Engineer: The most distinctive residue in this site is a glycine, one of a pair that leaves a bare patch on a strand. The target is an outer membrane protein beta-barrel domain-containing protein from Vibrionaceae.

Target sequence: MKKYLLALGLMMAVPFSAQASQAVGIFFGSPMSGIQYKHHDLRFSLGIDDFGLAFDKTFNLGSLTKDPGMNNLYTFVGAQYVDNKYNKLGVRGGIGFQVPVDSFEFYGEVGPTLYVVEDVDLELEGQLGFRIRF

Starting binder: VKISKKDQKKIVKDFKEIKKDLYKKLAEVEEEEEEEEEEGNEELVPALSFIKAIIIALIIILTVNTAALEVVLAIDDDDDHN

Backbone model:
Amino acid sequence: MKKYLLALGLMMAVPFSAQASQAVGIFFGSPMSGIQYKHHDLRFSLGIDDFGLAFDKTFNLGSLTKDPGMNNLYTFVGAQYVDNKYNKLGVRGGIGFQVPVDSFEFYGEVGPTLYVVEDVDLELEGQLGFRIRF
Amino acid sequence: VKISKKDQKKIVKDFKEIKKDLYKKLAEVEEEEEEEEEEGNEELVPALSFIKAIIIALIIILTVNTAALEVVLAIDDDDDHN
């Protein structure tokens, strides 16, 4: 192993430790429930009950408003696929809250999902979840 | 809720109008927030910041949903013939 790979690994590890910006968790809701991985402002979800995938970008509203009092609120947008007989592919968005407690993070969100396969269908959907940050 | 093709076109128009109004309101709220900060109004600044957060969230949600509907309508228009 070359000393450059070790040095690169150390530099990457230091920023991760200082930022603590990764999390894994579980969620329950509509259209799916399952497990998720969050990296910075990107969120990847895998539905287990019905197979599904979601990819979201989150925006911290405290940052967008420059008001730390809003740091527990976020908005999100994303795309999802859910393998059920009514709705498959959709675009989602909404507003949520997150409550960090030590390494844990509880969250809840709600928003519209616009399904676009066969028929256009607008549904109000939401989820509750729990993440462990590391 | 299923949305007919006629309603999809109406919704796109309405969302664009609402987004335009939200941008105007955001600019008004930001200007008022700066003025109240300079005057030291401790009660108004947090309220204006919350309103700003809601407006920003709505703009983002509307932008994504409008773009998705426009793509769907563009595909349908390409396939439709009178």
């Amino acid at each position: 192993m070359k000393k450059y790979l070790l040095a690169l690994g150390l530099m990457m590890a230091v920023p991760f430790s200082a930022q603590a910006s990764q999390a894994v968790g579980i969620f329950f809701g509509s259209p799916m429930s399952g497990i998720q991985y969050k990296h910075h402002d990107l969120r990847f979800s895998l539905g287990i009950d019905d197979f599904g995938l979601a990819f979201d970008k989150t925006f911290n509203l405290g940052s967008l408003t420059k008001d730390p009092g809003m740091n527990n609120l976020y908005t999100f947008v994303g795309a999802q696929y859910v393998d059920n007989k009514y709705n498959k592919l959709g675009v989602r968005g909404g507003i949520g809250f997150q409550v960090p407690v030590d390494s844990f993070e509880f969250y809840g969100e709600v928003g519209p999902t616009l399904y676009v396969v066969e028929d256009v269908d607008l549904e109000l959907e939401g989820q509750l979840g729990f993440r462990i940050r590391f | 809720v299923k949305i007919s093709k006629k309603d999809q076109k109406k919704i796109v128009k309405d969302f664009k109008e609402i987004k335009k109004d939200l941008y105007k309101k955001l600019a008004e709220v930001e200007e008022e927030e700066e003025e109240e900060e300079e005057e030291g109004n401790e009660e108004l600044v947090p309220a204006l910041s919350f309103i700003k957060a809601i407006i920003i969230a709505l703009i983002i949600i509307l932008t994504v949903n409008t773009a998705a509907l426009e793509v769907v309508l563009a595909i349908d228009d390409d396939d439709d013939h009178n």

How do they meet?

Analyst: The binder's second helix lies across that glycine, target Gly94, while its N-terminal loop pairs with the backbone of target Val120 to Glu123. All structures here, and all gains, losses and ties, are computed estimates rather than measurements.

Engineer: The starting binder is our baseline. What comes of V1I in the loop with A53S in the second helix?

Analyst: The pair ranks lower and yields no reliable bound model. Val1's backbone bonds to target Asp121, Leu122 and Glu123, and Ala53 rests against target Leu61 and Met70. Either extra bulk or a hydroxyl among greasy neighbours could be responsible.

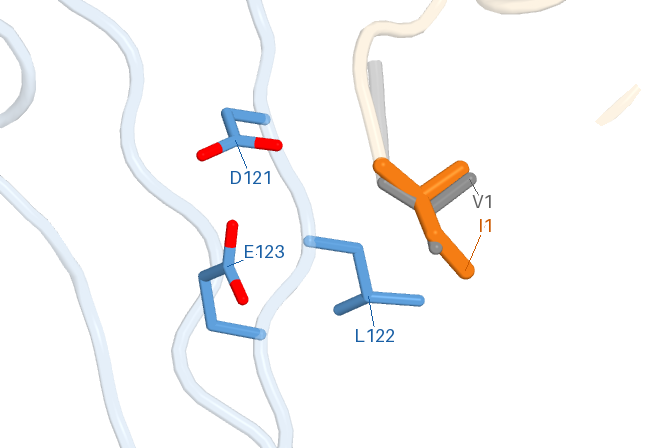
V1I by target Asp121, Leu122 and Glu123, with the old side chain gray, the new one orange and target residues blue. Only one of the repeated predictions is pictured each time, with dashes for its possible hydrogen bonds; only those that persist from model to model count as bonds in the text.

Engineer: What about F15W in the first helix with I61T in the second?

Analyst: Predicted affinity rises sharply, and both enter the baseline. Trp15 reaches target Leu122, where Phe15 had no steady contact. Ile61 lay against target Gly94 and Pro112; Thr61 touches Gly93 and Pro112 and hydrogen-bonds to Gly94's backbone. Glycine leaves backbone accessible, which plausibly suits a short polar side chain, though either edit may drive the gain.

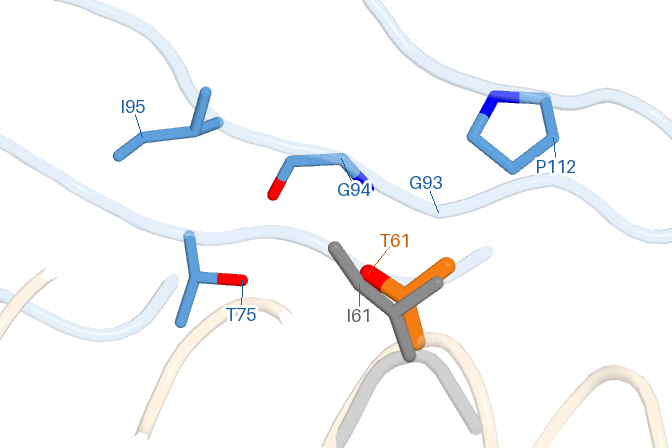
I61T with target Gly93, Gly94 and Pro112.

Engineer: And P46S with A57S, both in the second helix?

Analyst: They are predicted to improve binding and are carried forward. Position 46 only grazes target Met70 either way. Ser57 keeps alanine's contact with target Ile95 and adds hydrogen bonds to Thr75 and Gly94's backbone. Those bonds are a likely reason, though removing a helical proline may also matter.

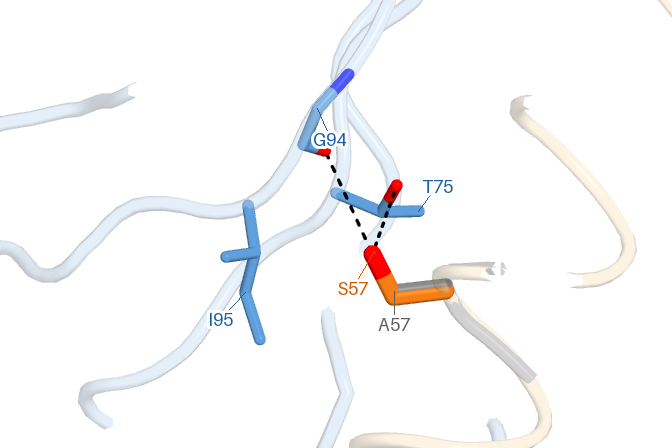
A57S with target Thr75, Gly94 and Ile95.

Engineer: How does V1L fare with Q8F in the first helix?

Analyst: Computed binding goes down steeply. Leu1 keeps the backbone pairing with target Leu122 and leans on that residue, but loses the bonds to Asp121 and Glu123. Phe8 touches target Val120, as glutamine did. The added hydrophobic bulk may unsettle the loop.

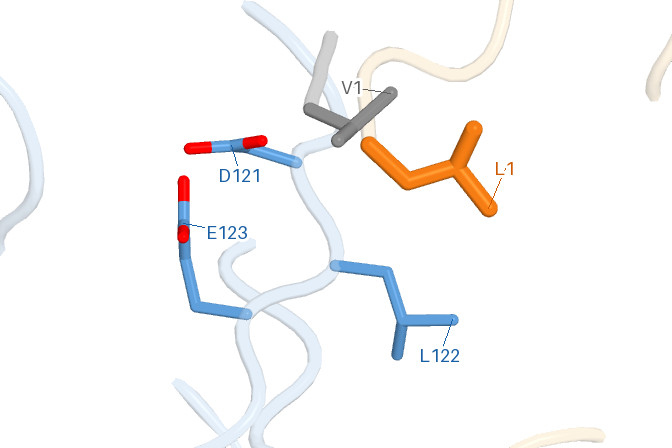
V1L with target Asp121, Leu122 and Glu123.

Engineer: Suppose S57A and T61I restore the original residues there?

Analyst: That is expected to reduce affinity. Both still nestle against the target, Ala57 at Leu61, Thr75 and Ile95, and Ile61 at the glycines and Pro112. Their hydrogen bonds to Thr75 and Gly94 vanish, suggesting that packing alone serves this patch less well.

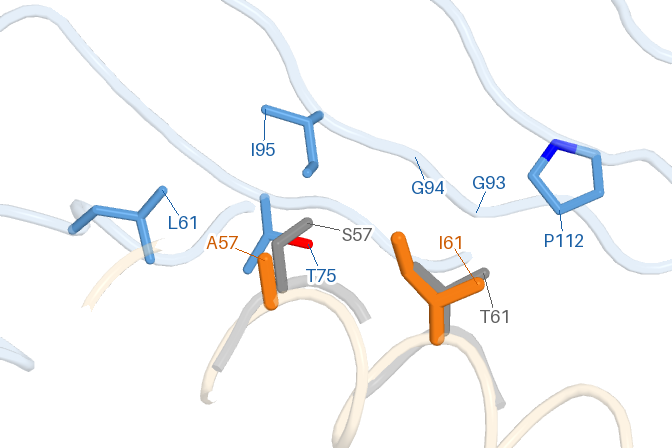
T61I and S57A with target Thr75, Gly94 and Pro112.

Engineer: What happens with V1F plus K52E in the second helix?

Analyst: The design ranks far lower, with no dependable placement on the target. Lys52 bonds to target Thr65's backbone, and glutamate cannot donate such a bond. A ring at position 1 might also crowd the loop.

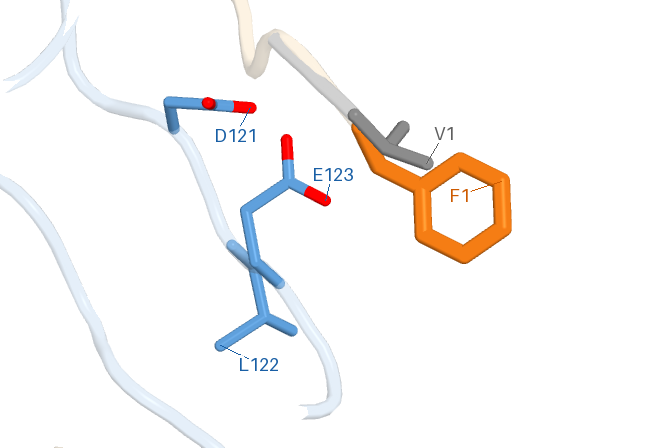
V1F with target Asp121, Leu122 and Glu123.

Engineer: And I56M with T61S, in the middle of the second helix?

Analyst: Predicted affinity falls heavily, and the binder's position becomes uncertain. Ile56 fits against target Leu61, Leu64 and Thr65, while Thr61 sits at the glycines. Serine retains a hydroxyl but lacks threonine's methyl, and methionine is more flexible than isoleucine, so branched shapes may matter.

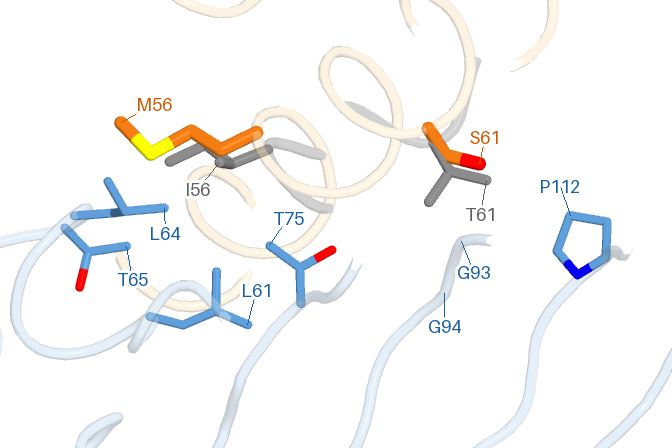
T61S and I56M with target Leu61, Leu64, Gly93 and Gly94.

Engineer: Further along that helix, what do I60A and N65F do?

Analyst: They are predicted to impair binding severely. Phe65 engages target Val91, Arg92, Pro112 and Leu114, an area Asn65 only skimmed. Ala60 loses isoleucine's contact with target Thr75, and binder Ser49 loses its bond to target Asp67. A bulky ring beside a new gap may shift the helix.

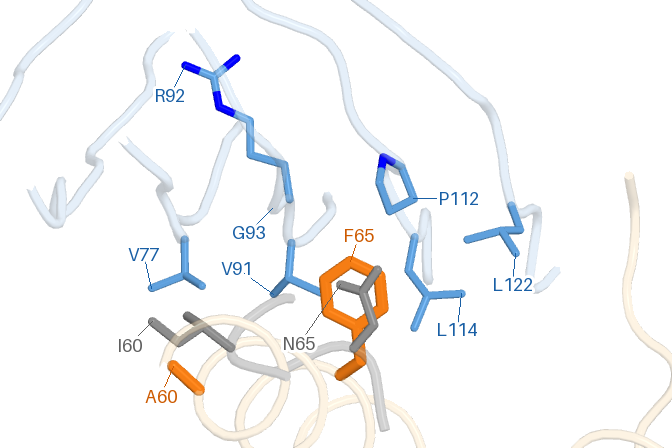
N65F and I60A with target Val77, Val91, Pro112 and Leu114.

Engineer: What about A53S, I60F and A68I on the same helix?

Analyst: Computed binding drops a long way, leaving no trustworthy complex to inspect. In the baseline these positions meet target Leu61, Thr75 and Val91, respectively. Every replacement is larger, so crowding is possible, but no culprit can be singled out.

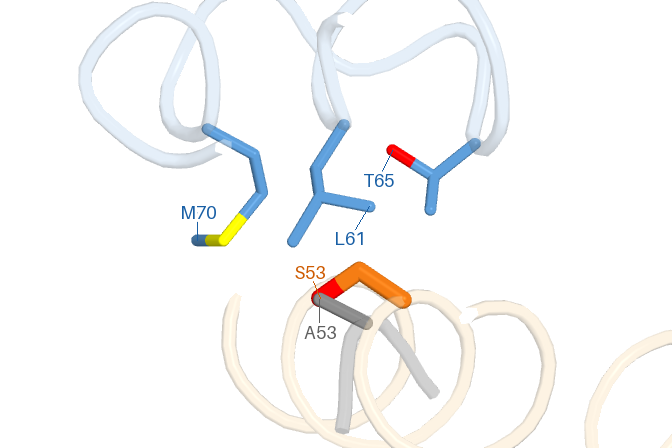
A53S with target Leu61, Thr65 and Met70.

Engineer: Next, Y23E and E34A in the first helix, with N65L?

Analyst: This trial ranks higher and becomes the baseline. Positions 23 and 34 have no steady target contact before or after. Leu65 settles against target Val91, Arg92 and Pro112, plausibly filling a largely nonpolar patch better than asparagine, although the other edits could act through the binder's fold.

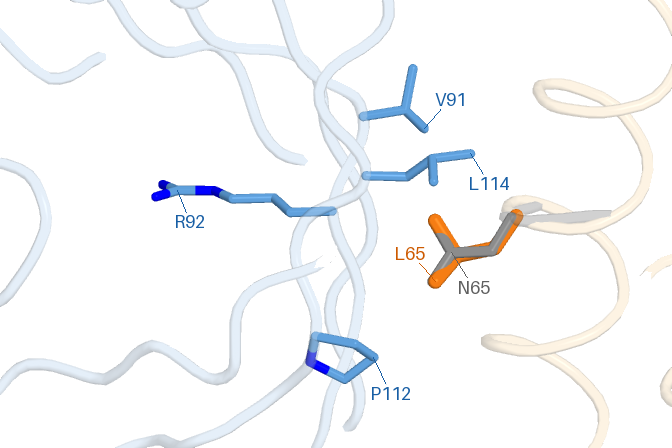
N65L with target Val91, Arg92, Pro112 and Leu114.

Engineer: How about K2N in the loop with S57T and T61V?

Analyst: Predicted affinity falls. Asn2 makes a backbone bond to target Asp121 but gives up lysine's salt bridge with Asp119. Thr57 loses the bonds to target Thr75 and Gly94 despite having a hydroxyl, and Val61, shaped like threonine, has none to offer Gly94. These polar losses probably add up.

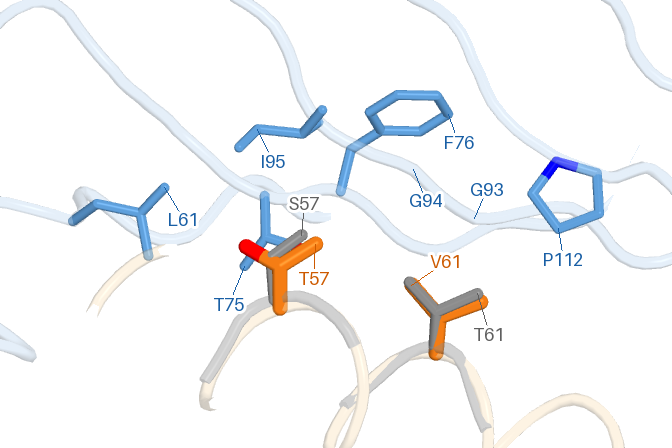
T61V and S57T with target Thr75, Gly94 and Ile95.

Engineer: What follows from Q8M, with S49T and V72S toward opposite ends of the second helix?

Analyst: They are expected to reduce affinity greatly. Met8 still touches target Val120. Thr49 stays beside target Asp67 but loses serine's hydrogen bond, and Ser72 gives up valine's contact with target Val116. The helix appears to loosen at both ends.

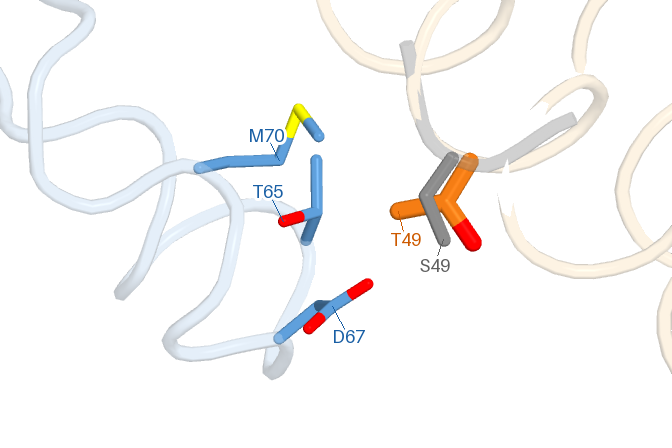
S49T with target Thr65, Asp67 and Met70.

Engineer: And V1S with I11V in the first helix?

Analyst: Computed binding goes up, so both join the baseline. Ser1 keeps valine's backbone bonds to target Asp121, Leu122 and Glu123, and position 11 still lacks steady contact. Binder Leu69 moves from target Leu114 to Val120. These contacts don't clearly explain the gain.

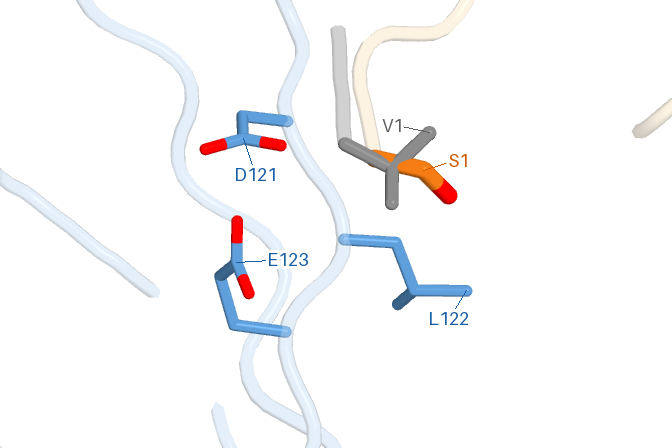
V1S with target Asp121, Leu122 and Glu123.

Engineer: Then S1D together with S49G?

Analyst: That combination ranks lower. Asp1 preserves the backbone bonds but brings negative charge near target Asp121 and Glu123, which may repel it. Gly49 forfeits the hydrogen bond to target Asp67 and only brushes Asp67 and Met70.

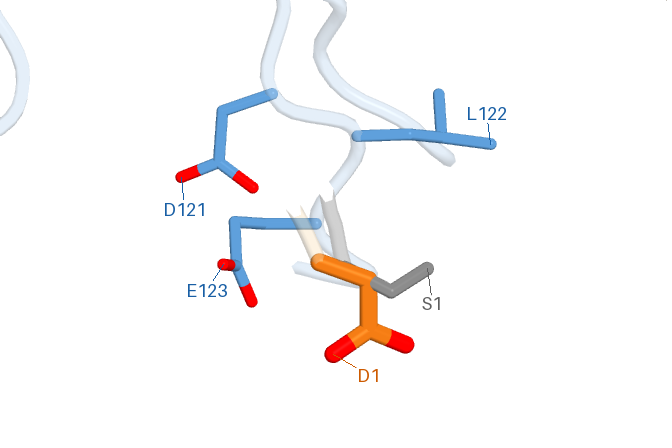
S1D with target Asp121, Leu122 and Glu123.

Engineer: What do K52L and A68G change?

Analyst: Predicted affinity is about level, and the baseline stays. Leu52 loses lysine's bond to target Thr65, and Gly68 scarcely reaches target Val91, which alanine touched. Binder Ser57's bond to target Gly94 also goes. The contacts don't explain the tie, but they caution against calling any of these essential.

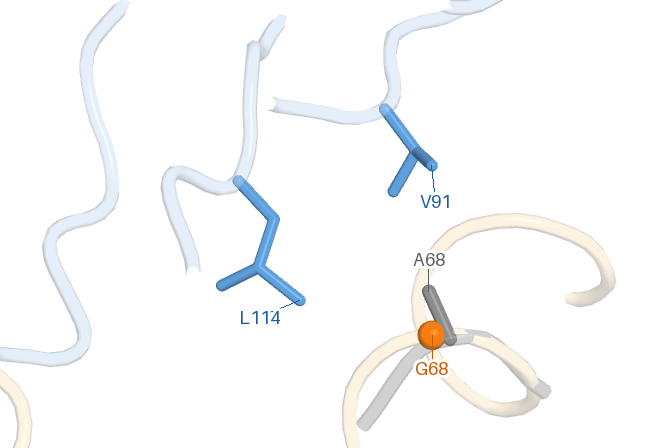
A68G with target Val91 and Leu114.

Engineer: How do S57H and I60H fare?

Analyst: They are predicted to impair binding greatly, and no credible bound arrangement emerges. Ser57 and Ile60 both meet target Thr75, with serine also bonding to Gly94. Histidine rings may be too bulky for this close approach.

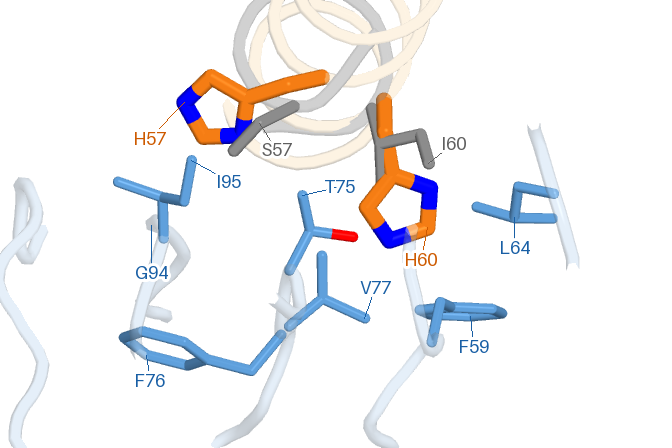
S57H and I60H with target Thr75, Val77, Gly94 and Ile95.

Engineer: And E42G, E43G and F50L, early in the second helix?

Analyst: Computed binding is essentially unchanged, so they are not kept. Positions 42 and 43 make no steady target contact either way. Leu50 retains target Met70 but loses phenylalanine's reach to Leu73, and Ser57's bond to target Gly94 again disappears. The aromatic ring seems dispensable in this combination.

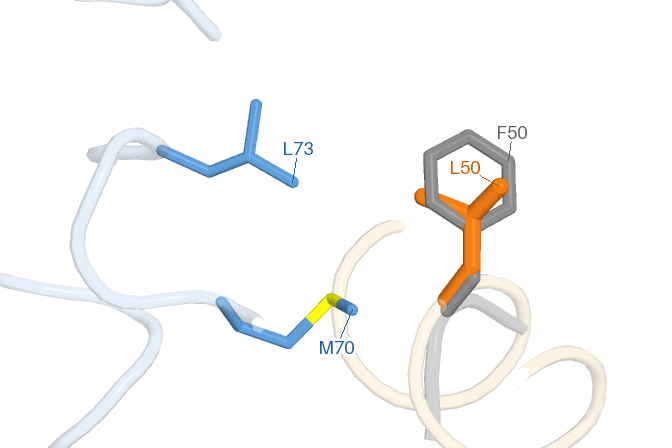
F50L with target Met70 and Leu73.

Engineer: What about L65R with A68V?

Analyst: The design ranks about the same, leaving the baseline in place. Arg65 trades leucine's contacts with target Val91, Arg92 and Pro112 for Leu114, while Val68 keeps Val91 and adds Leu114. That packing may offset the loss of binder Trp15's contact with target Leu122 and binder Thr61's bond to target Gly94.

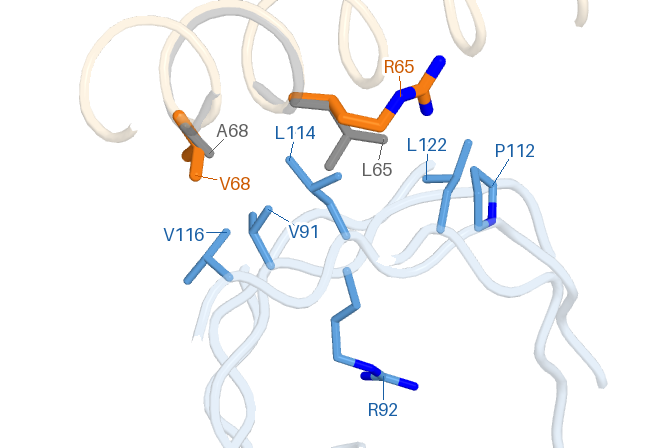
L65R and A68V with target Val91, Arg92, Pro112 and Leu114.

Engineer: And A53N with L65I?

Analyst: Predicted affinity falls. Asn53 keeps alanine's contacts and adds a hydrogen bond to target Thr65, but binder Lys52 loses its own bond there, and binder Ser49 fits less closely against target Asp67 and Met70. Of leucine's partners, Ile65 retains only target Pro112. The new bond apparently cannot make up for the poorer fit.

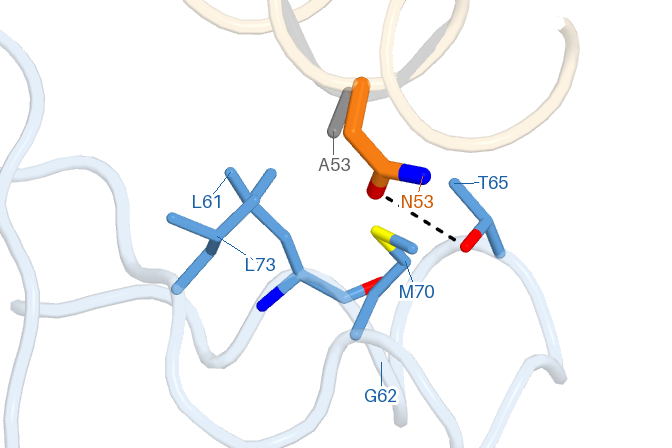
A53N with target Leu61, Thr65 and Met70.

Engineer: Which design comes out best overall?

Analyst: The one carrying V1S, I11V, F15W, Y23E, E34A, P46S, A57S, I61T and N65L. It ranks far higher than the start, with a confidently predicted interface.

Final binder: SKISKKDQKKVVKDWKEIKKDLEKKLAEVEEEEAEEEEEGNEELVSALSFIKAIIISLIITLTVLTAALEVVLAIDDDDDHN

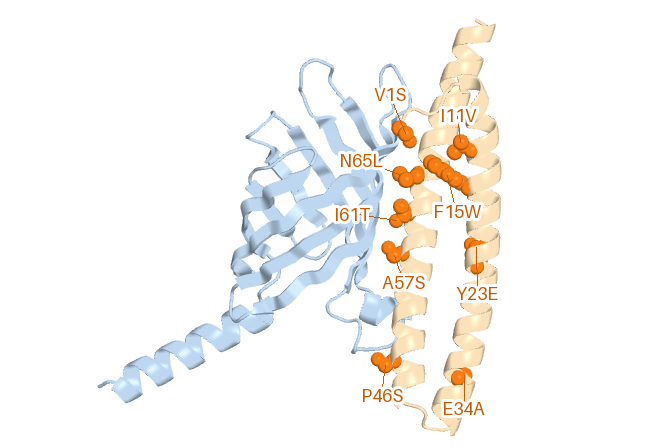
The whole final complex, with the target pale blue, the binder pale orange and side chains that differ from the start as orange spheres.

Engineer: So what does this target want from a binder?

Analyst: The predictions favor small hydroxyl side chains within a hydrophobic helical face: Ser57 and Thr61 at target Thr75 and Gly94, plus Ser49 at target Asp67. Around them, the best design keeps Ala53 small, sets branched Ile56 against the target's helical leucines and Ile60 against Thr75, and covers target Val91, Pro112 and Val116 with Leu65 and Val72.

At the target's Asp119 to Glu123 stretch, they favor backbone pairing, with a small uncharged residue at binder position 1, Lys2 for the salt bridge and Trp15 against target Leu122. Binder positions 50, 52, 65 and 68 tolerate some substitutions.

The predictions disfavor bulky or acidic residues at position 1, polar replacements at 53, rings at 57 and 60, and removing the hydroxyls at 57 and 61 together. Since every trial combines edits, these preferences remain inferences.